Changing a minibinder against riboflavin kinase

The target is riboflavin kinase from Candidatus Roizmanbacteria, possibly a single domain of it.

Target sequence: MRNNFKYRGKVLTGEKAGRTIGFPTVNLSPHLVPKTLTQGVYAARVEYKNKKYMGALYYGPRLVKNEKKAVLEIYIIDFNQEIYGEWISFDIVRFIRGIKNFDSMDLLKKQITIDIADIKKIST

Starting binder sequence: NKELKKELKKIIKTLEPILDVLQSIYHALVEEVQEVAAEDDDEDNPLLKAFGILTTNLPDTEKKIKKYEKELAAA

All structures and binding effects here are computed predictions, not laboratory measurements.

Design 1. The starting binder, our first baseline, receives Q23R/F51Y/E62A. Its Q23 rests on target F5, its F51 on target H31, and its E62 lies against target N4 and F5 while hydrogen bonding to the F5 backbone. The combined change decreases predicted affinity and is dropped. Binder Y51 still meets target H31, but R23 only grazes target F5 and A62 has no lasting contact. Binder Y26 also stops packing against target R8. A looser hold around F5 is a plausible cause, though no single mutation can be blamed.

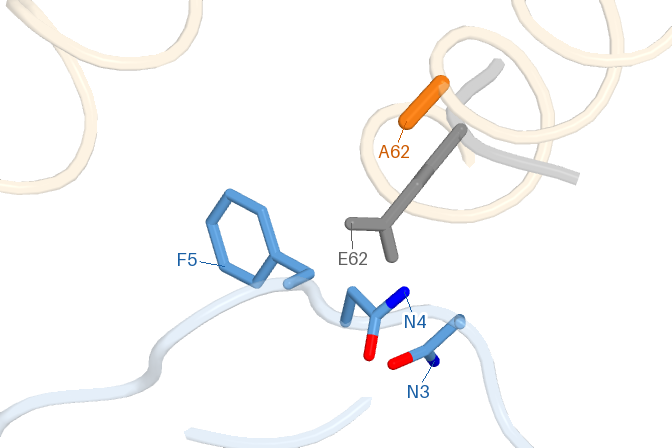
E62A beside target N3, N4 and F5, with the old side chain in gray, the new one in orange and target residues in blue. Each close-up shows one of several predicted models, with close polar atoms joined by dashes; only those that persist from model to model count as bonds in the text.

Design 2. L58G removes a leucine in the binder's second helix that leans on target F5. When it is introduced, predicted binding is greatly weakened, and the baseline stands. The variant cannot be placed reliably on the target, so there are no new contacts to read. Glycine probably both takes away hydrophobic cover for the phenyl ring and makes the helix less stable.

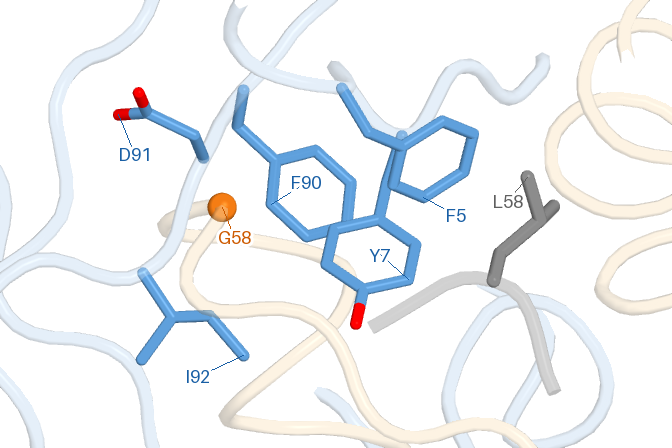
L58G laid onto the baseline pose, with target F5, Y7, F90, D91 and I92.

Design 3. T55L replaces a second-helix threonine that touches target P34. Engineered into the baseline, it roughly preserves modelled binding and is not adopted. The leucine reaches both V33 and P34 of the target, and binder E43 gains a salt bridge to target K35. However, binder L48 and F51 come away from target H31, and binder E31 loses its salt bridge to target K10. The gains and losses may simply cancel.

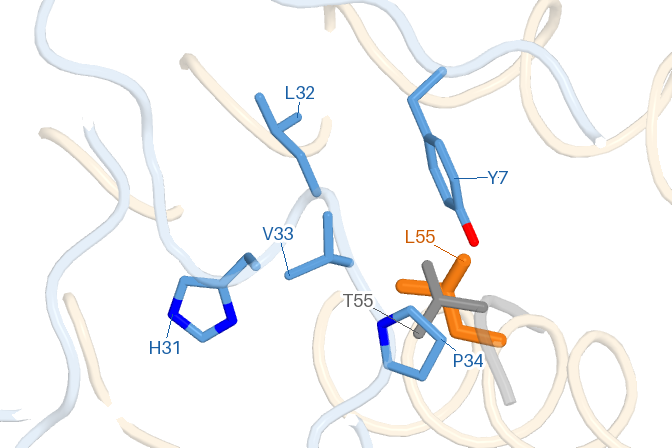
T55L with target Y7, H31, L32, V33 and P34.

Design 4. E62D shortens the second-helix glutamate that contacts target N4 and F5, keeping its charge. With this mutation, the binder is expected to underperform the baseline, so E62 stays. The aspartate retains the hydrogen bond to the F5 backbone and pairs with target R2, but gives up the packing against N4 and F5. Although some contacts appear elsewhere, binder Y26 loses its hold on target R8, and binder Q34 leaves target G9. The shorter side chain may be keeping its hydrogen bond at the price of shifting the interface.

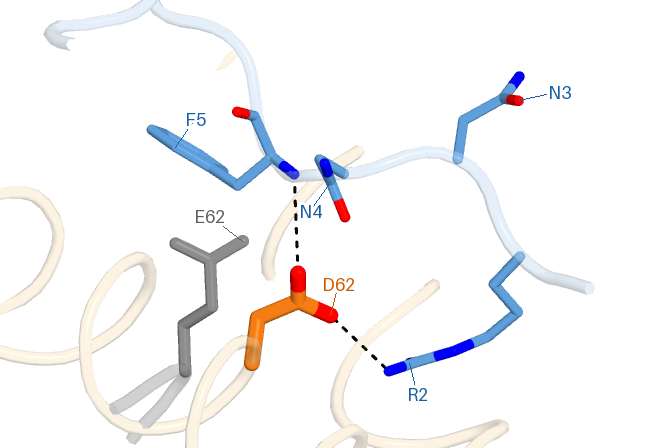
E62D with target R2, N3, N4 and F5.

Design 5. Y26V/V33L/D41E alters the first helix and the loop after it. Binder Y26 nestles against target F5, Y7 and R8 and hydrogen bonds to the backbones of target R8 and L32. Binder V33 skims target H31, while D41 hydrogen bonds to that histidine and forms a salt bridge with target K69. Relative to the baseline, the set sharply lowers predicted affinity and is discarded. No dependable bound arrangement emerges. Y26V is the natural suspect, since valine has neither ring nor hydroxyl, but it is not tested alone.

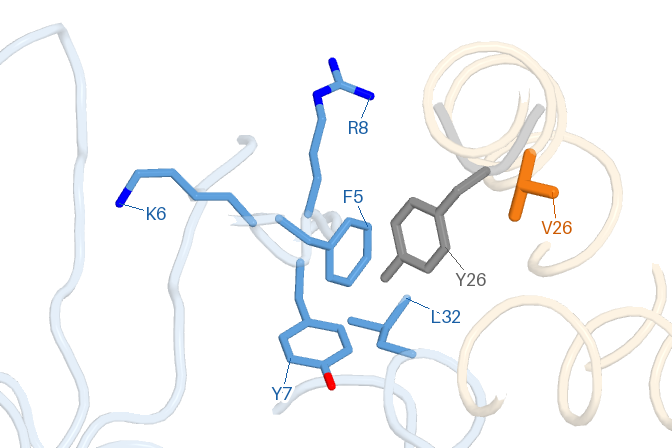
Y26V laid onto the baseline pose, with target F5, K6, Y7, R8 and L32.

Design 6. E62S puts a small, neutral side chain in place of the glutamate that bonds to the backbone of target F5. This change greatly decreases computed affinity and is rejected. Serine only brushes target N3 and F5, and the binder also loses its contacts from Y26 to target R8 and from F51 to target H31. Together with the aspartate result, this suggests that both the reach and the carboxylate of glutamate matter. The contacts do not explain why the combination containing E62A suffers less.

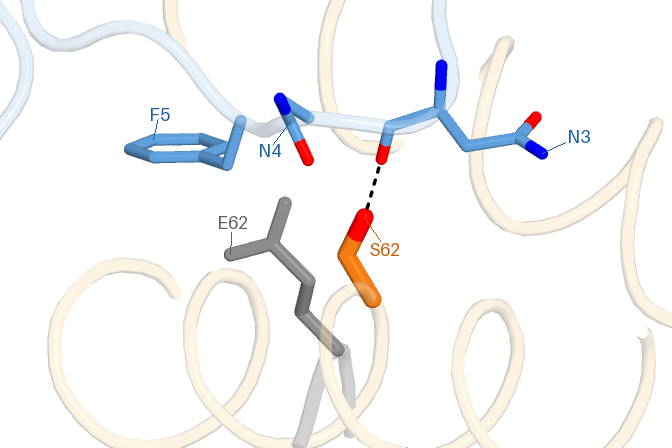
E62S with target N3, N4 and F5.

Design 7. E31K/A37L/K66F involves both helices. Binder E31 pairs with target K10 and rests on target W87, binder A37 lies at the edge of target H31, and binder K66 hydrogen bonds to target N4. When these mutations are introduced, predicted binding is severely weakened, and none is kept. The complex is too uncertain to interpret. Repulsion between the new lysine and target K10 could contribute, as could crowding by leucine or phenylalanine's inability to replace the hydrogen bond.

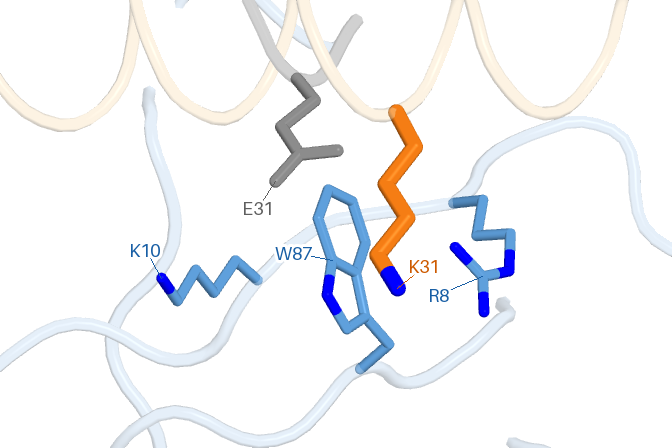
E31K with target R8, K10 and W87.

Design 8. Q34S trims a first-helix glutamine that fits among target G9, K10, S29 and L32 and hydrogen bonds to the K10 backbone. Built into the baseline, it loosens modelled binding by a wide margin, so Q34 remains. Serine trades all those contacts for one with target W87. Binder E31 switches its salt bridge from target K10 to R8, and binder Y26 loses its bond to the target L32 backbone. Glutamine's long, amide-tipped side chain appears to hold this helix in register, which serine is probably too short to do.

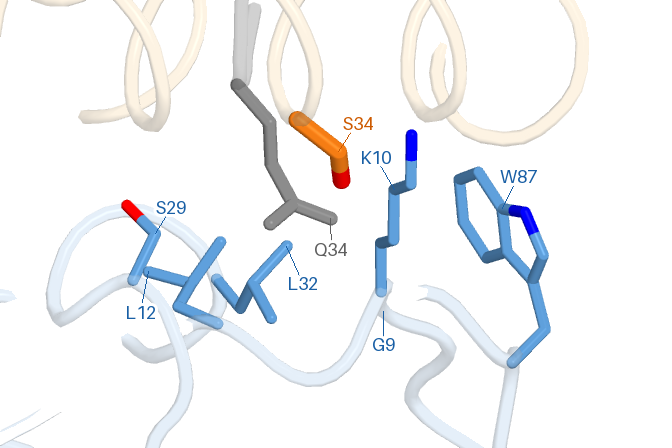
Q34S with target G9, K10, L12, S29, L32 and W87.

Design 9. L48E places a charge where a second-helix leucine lies against target H31. As long as it is included, the binder is predicted to fall short of the baseline, and leucine is retained. The glutamate still contacts H31, and binder A37 now does too, so lost contacts do not explain the result. One possibility is the cost of partly shielding a carboxylate from water.

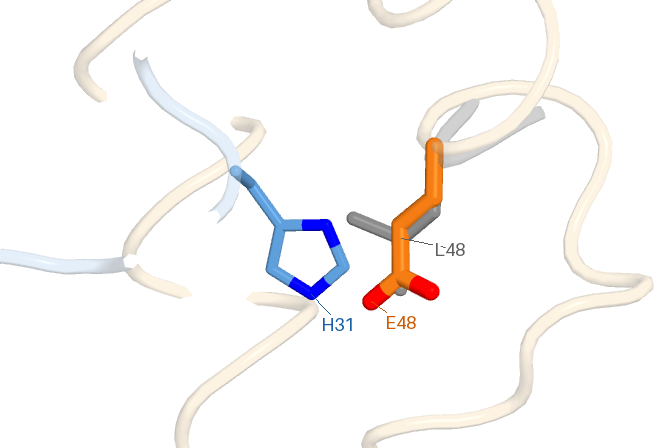
L48E with target H31.

Design 10. A37V/L58R/E62D changes the alanine near target H31, the leucine on target F5 and the glutamate on target N4 and F5. Compared with the baseline, it lowers predicted affinity steeply and is set aside. No trustworthy binding geometry is found. E62D is already unfavorable alone, and a charged arginine beside the F5 ring may add to the damage, though the share due to A37V is unknown.

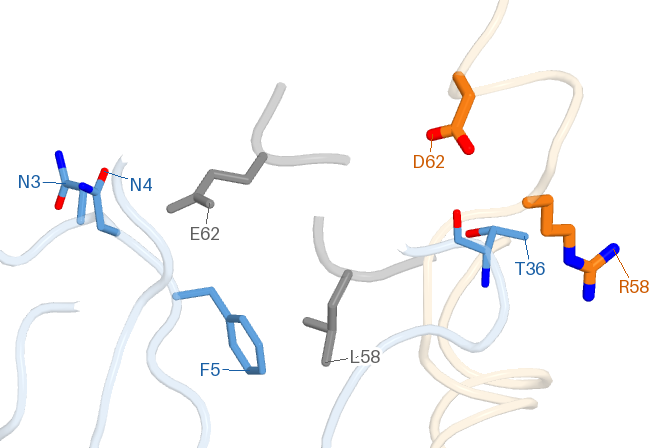
E62D and L58R laid onto the baseline pose, with target N3, N4, F5 and T36.

Design 11. H27Y exchanges a first-helix histidine that lies along target R8 for a larger aromatic residue. The change increases the binder's predicted affinity, and this design becomes the baseline. Tyrosine keeps the R8 contact and adds a hydrogen bond to the backbone of target K6, with no losses elsewhere. Its hydroxyl probably reaches a backbone group that lies too far away for histidine.

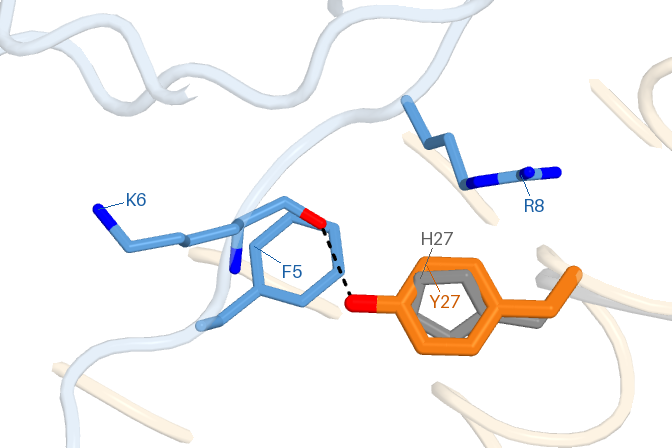
H27Y with target F5, K6 and R8.

Design 12. L19F/E31D/G52A is added to the baseline carrying H27Y. Binder L19 grazes target R2, binder E31 contacts target K10 and W87, and binder G52 has no steady partner. With these mutations introduced, computed binding is essentially unchanged, and they are not carried forward. Binder F19 settles against target R2 and F5, D31 keeps both of the glutamate's contacts, and A52 stays clear of the target. Packing against target R8, S29 and N4 is lost by binder Y26, Q34 and E62 respectively, which may offset what the new ring adds.

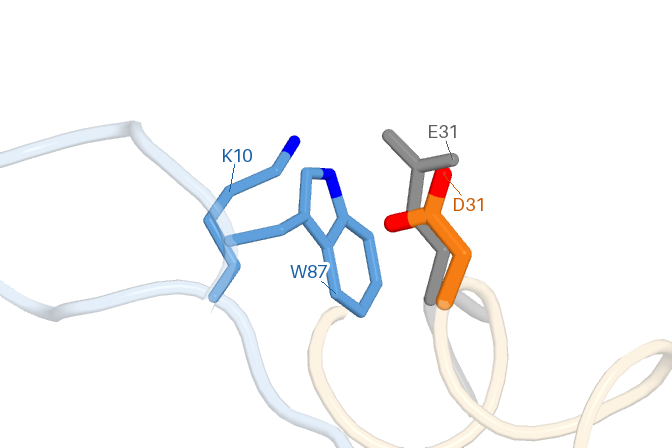
E31D with target K10 and W87.

Design 13. E16D shortens a first-helix glutamate that forms a salt bridge with target R2. Engineered into the baseline, it leaves predicted binding about the same, so the baseline is unchanged. The aspartate makes only glancing contact with R2. This salt bridge seems to contribute little, as is common for charge pairs exposed to water.

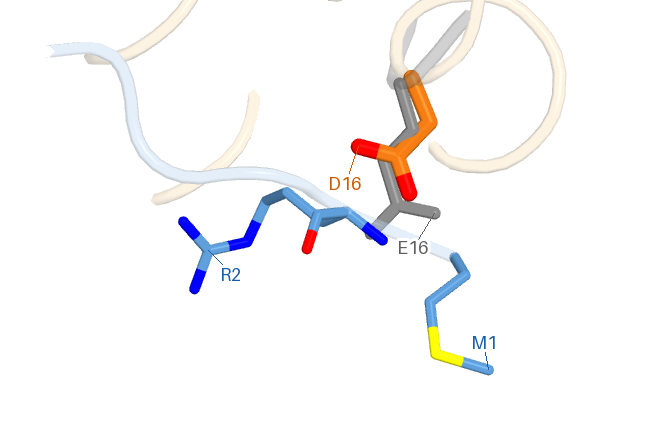
E16D with target M1 and R2.

Design 14. V30Y/D41L/L48T spans both helices and the loop. Binder V30 sits against target W87, binder D41 engages target H31 and K69, and binder L48 also touches that histidine. Carrying this set, the binder is expected to trail the baseline by far, and the mutations are dropped. Its position on the target can no longer be predicted with confidence. Tyrosine may be too bulky beside W87, leucine cannot make aspartate's polar bonds, and threonine offers less hydrophobic surface, but these effects cannot be separated.

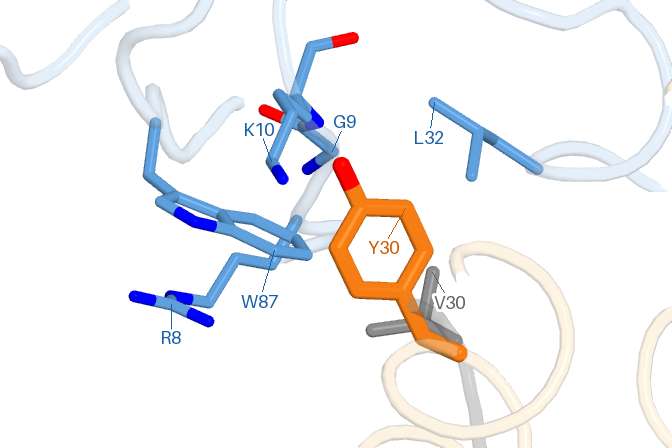
V30Y laid onto the baseline pose, with target R8, G9, K10, L32 and W87.

Design 15. E16D/L19F/P59A joins two earlier mutations with a change in the second helix. Binder E16 pairs with target R2, L19 just reaches the same arginine, and binder P59 lightly touches target Y7 and P34. The combination raises predicted affinity and becomes the new baseline. Binder D16 holds the salt bridge this time, F19 lies on target F5, and binder E69 gains contact with target R2, while A59 touches as lightly as proline did. A few contacts go, including the salt bridge from binder E31 to target K10. Aromatic packing and a more regular helix without proline may work together, but this design isolates neither.

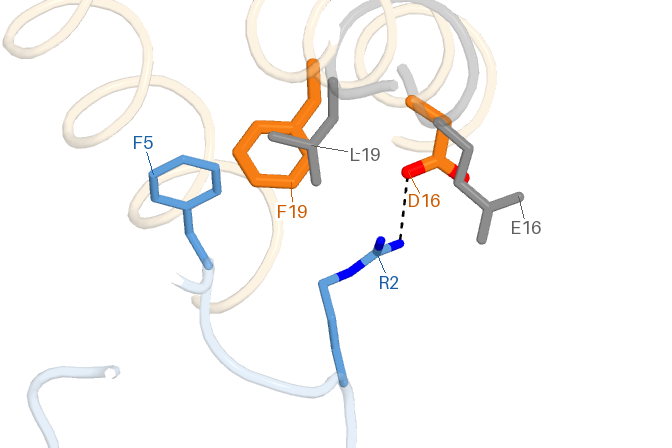
E16D and L19F with target R2 and F5.

Design 16. Q23K gives a positive charge to the first-helix position resting on target F5. The change does not appreciably alter computed affinity, so Q23 is kept. Lysine still lies against F5, although binder F19 no longer does. The methylene groups shared by glutamine and lysine may be all that this contact needs.

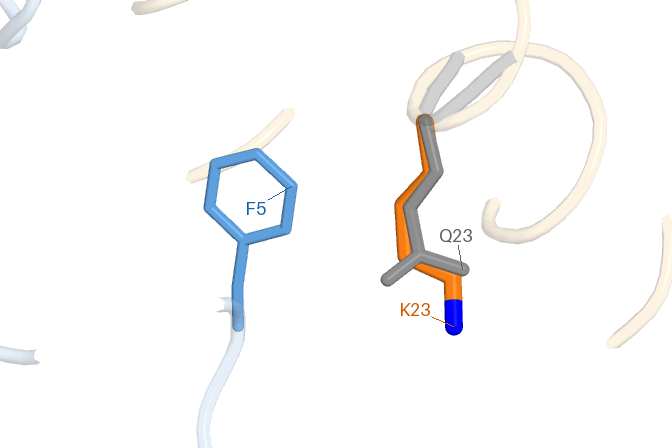
Q23K with target F5.

The best design overall is design 15, which carries E16D/L19F/H27Y/P59A. It is predicted to bind far better than the starting binder, and its interface is modelled with confidence.

Final binder sequence: NKELKKELKKIIKTLDPIFDVLQSIYYALVEEVQEVAAEDDDEDNPLLKAFGILTTNLADTEKKIKKYEKELAAA

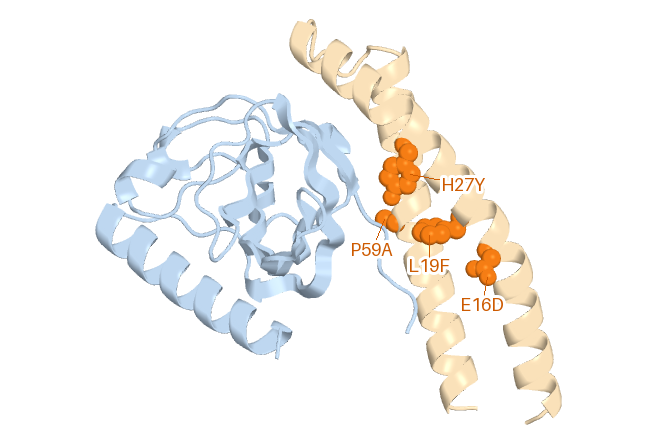
The whole final complex, with the target in pale blue, the binder in pale orange and side chains that differ from the start as orange spheres.

For this target, the predictions favor side chains long enough to hydrogen bond to its exposed backbone while packing against nearby residues. The clearest cases are binder Q34 to target K10, binder E62 to target F5, and binder Y27 to target K6. Binder Y26 appears to do the same for target R8 and L32, although it is only ever changed alongside other residues.

The predictions also favor nonpolar cover for the target's rings. Binder L58, joined by F19 and the side chain at position 23, covers target F5. Binder L48 and F51 meet target H31, with D41 adding a hydrogen bond, and the compact binder V30 fits against target W87. Acidic binder residues at 16 and 69 complement target R2, though individual salt bridges seem dispensable, and alanine at binder position 59 is favored in combination with E16D/L19F.

The changes to avoid, by these predictions, are shortening binder Q34 or E62, stripping the side chain from L58, and putting a negative charge at position 48. Combined mutations give weaker warnings against shrinking binder Y26, enlarging V30, reversing the charge of E31 or replacing D41. Extra contacts alone are no guarantee of better predicted binding, so check what each mutation displaces as well as what it adds.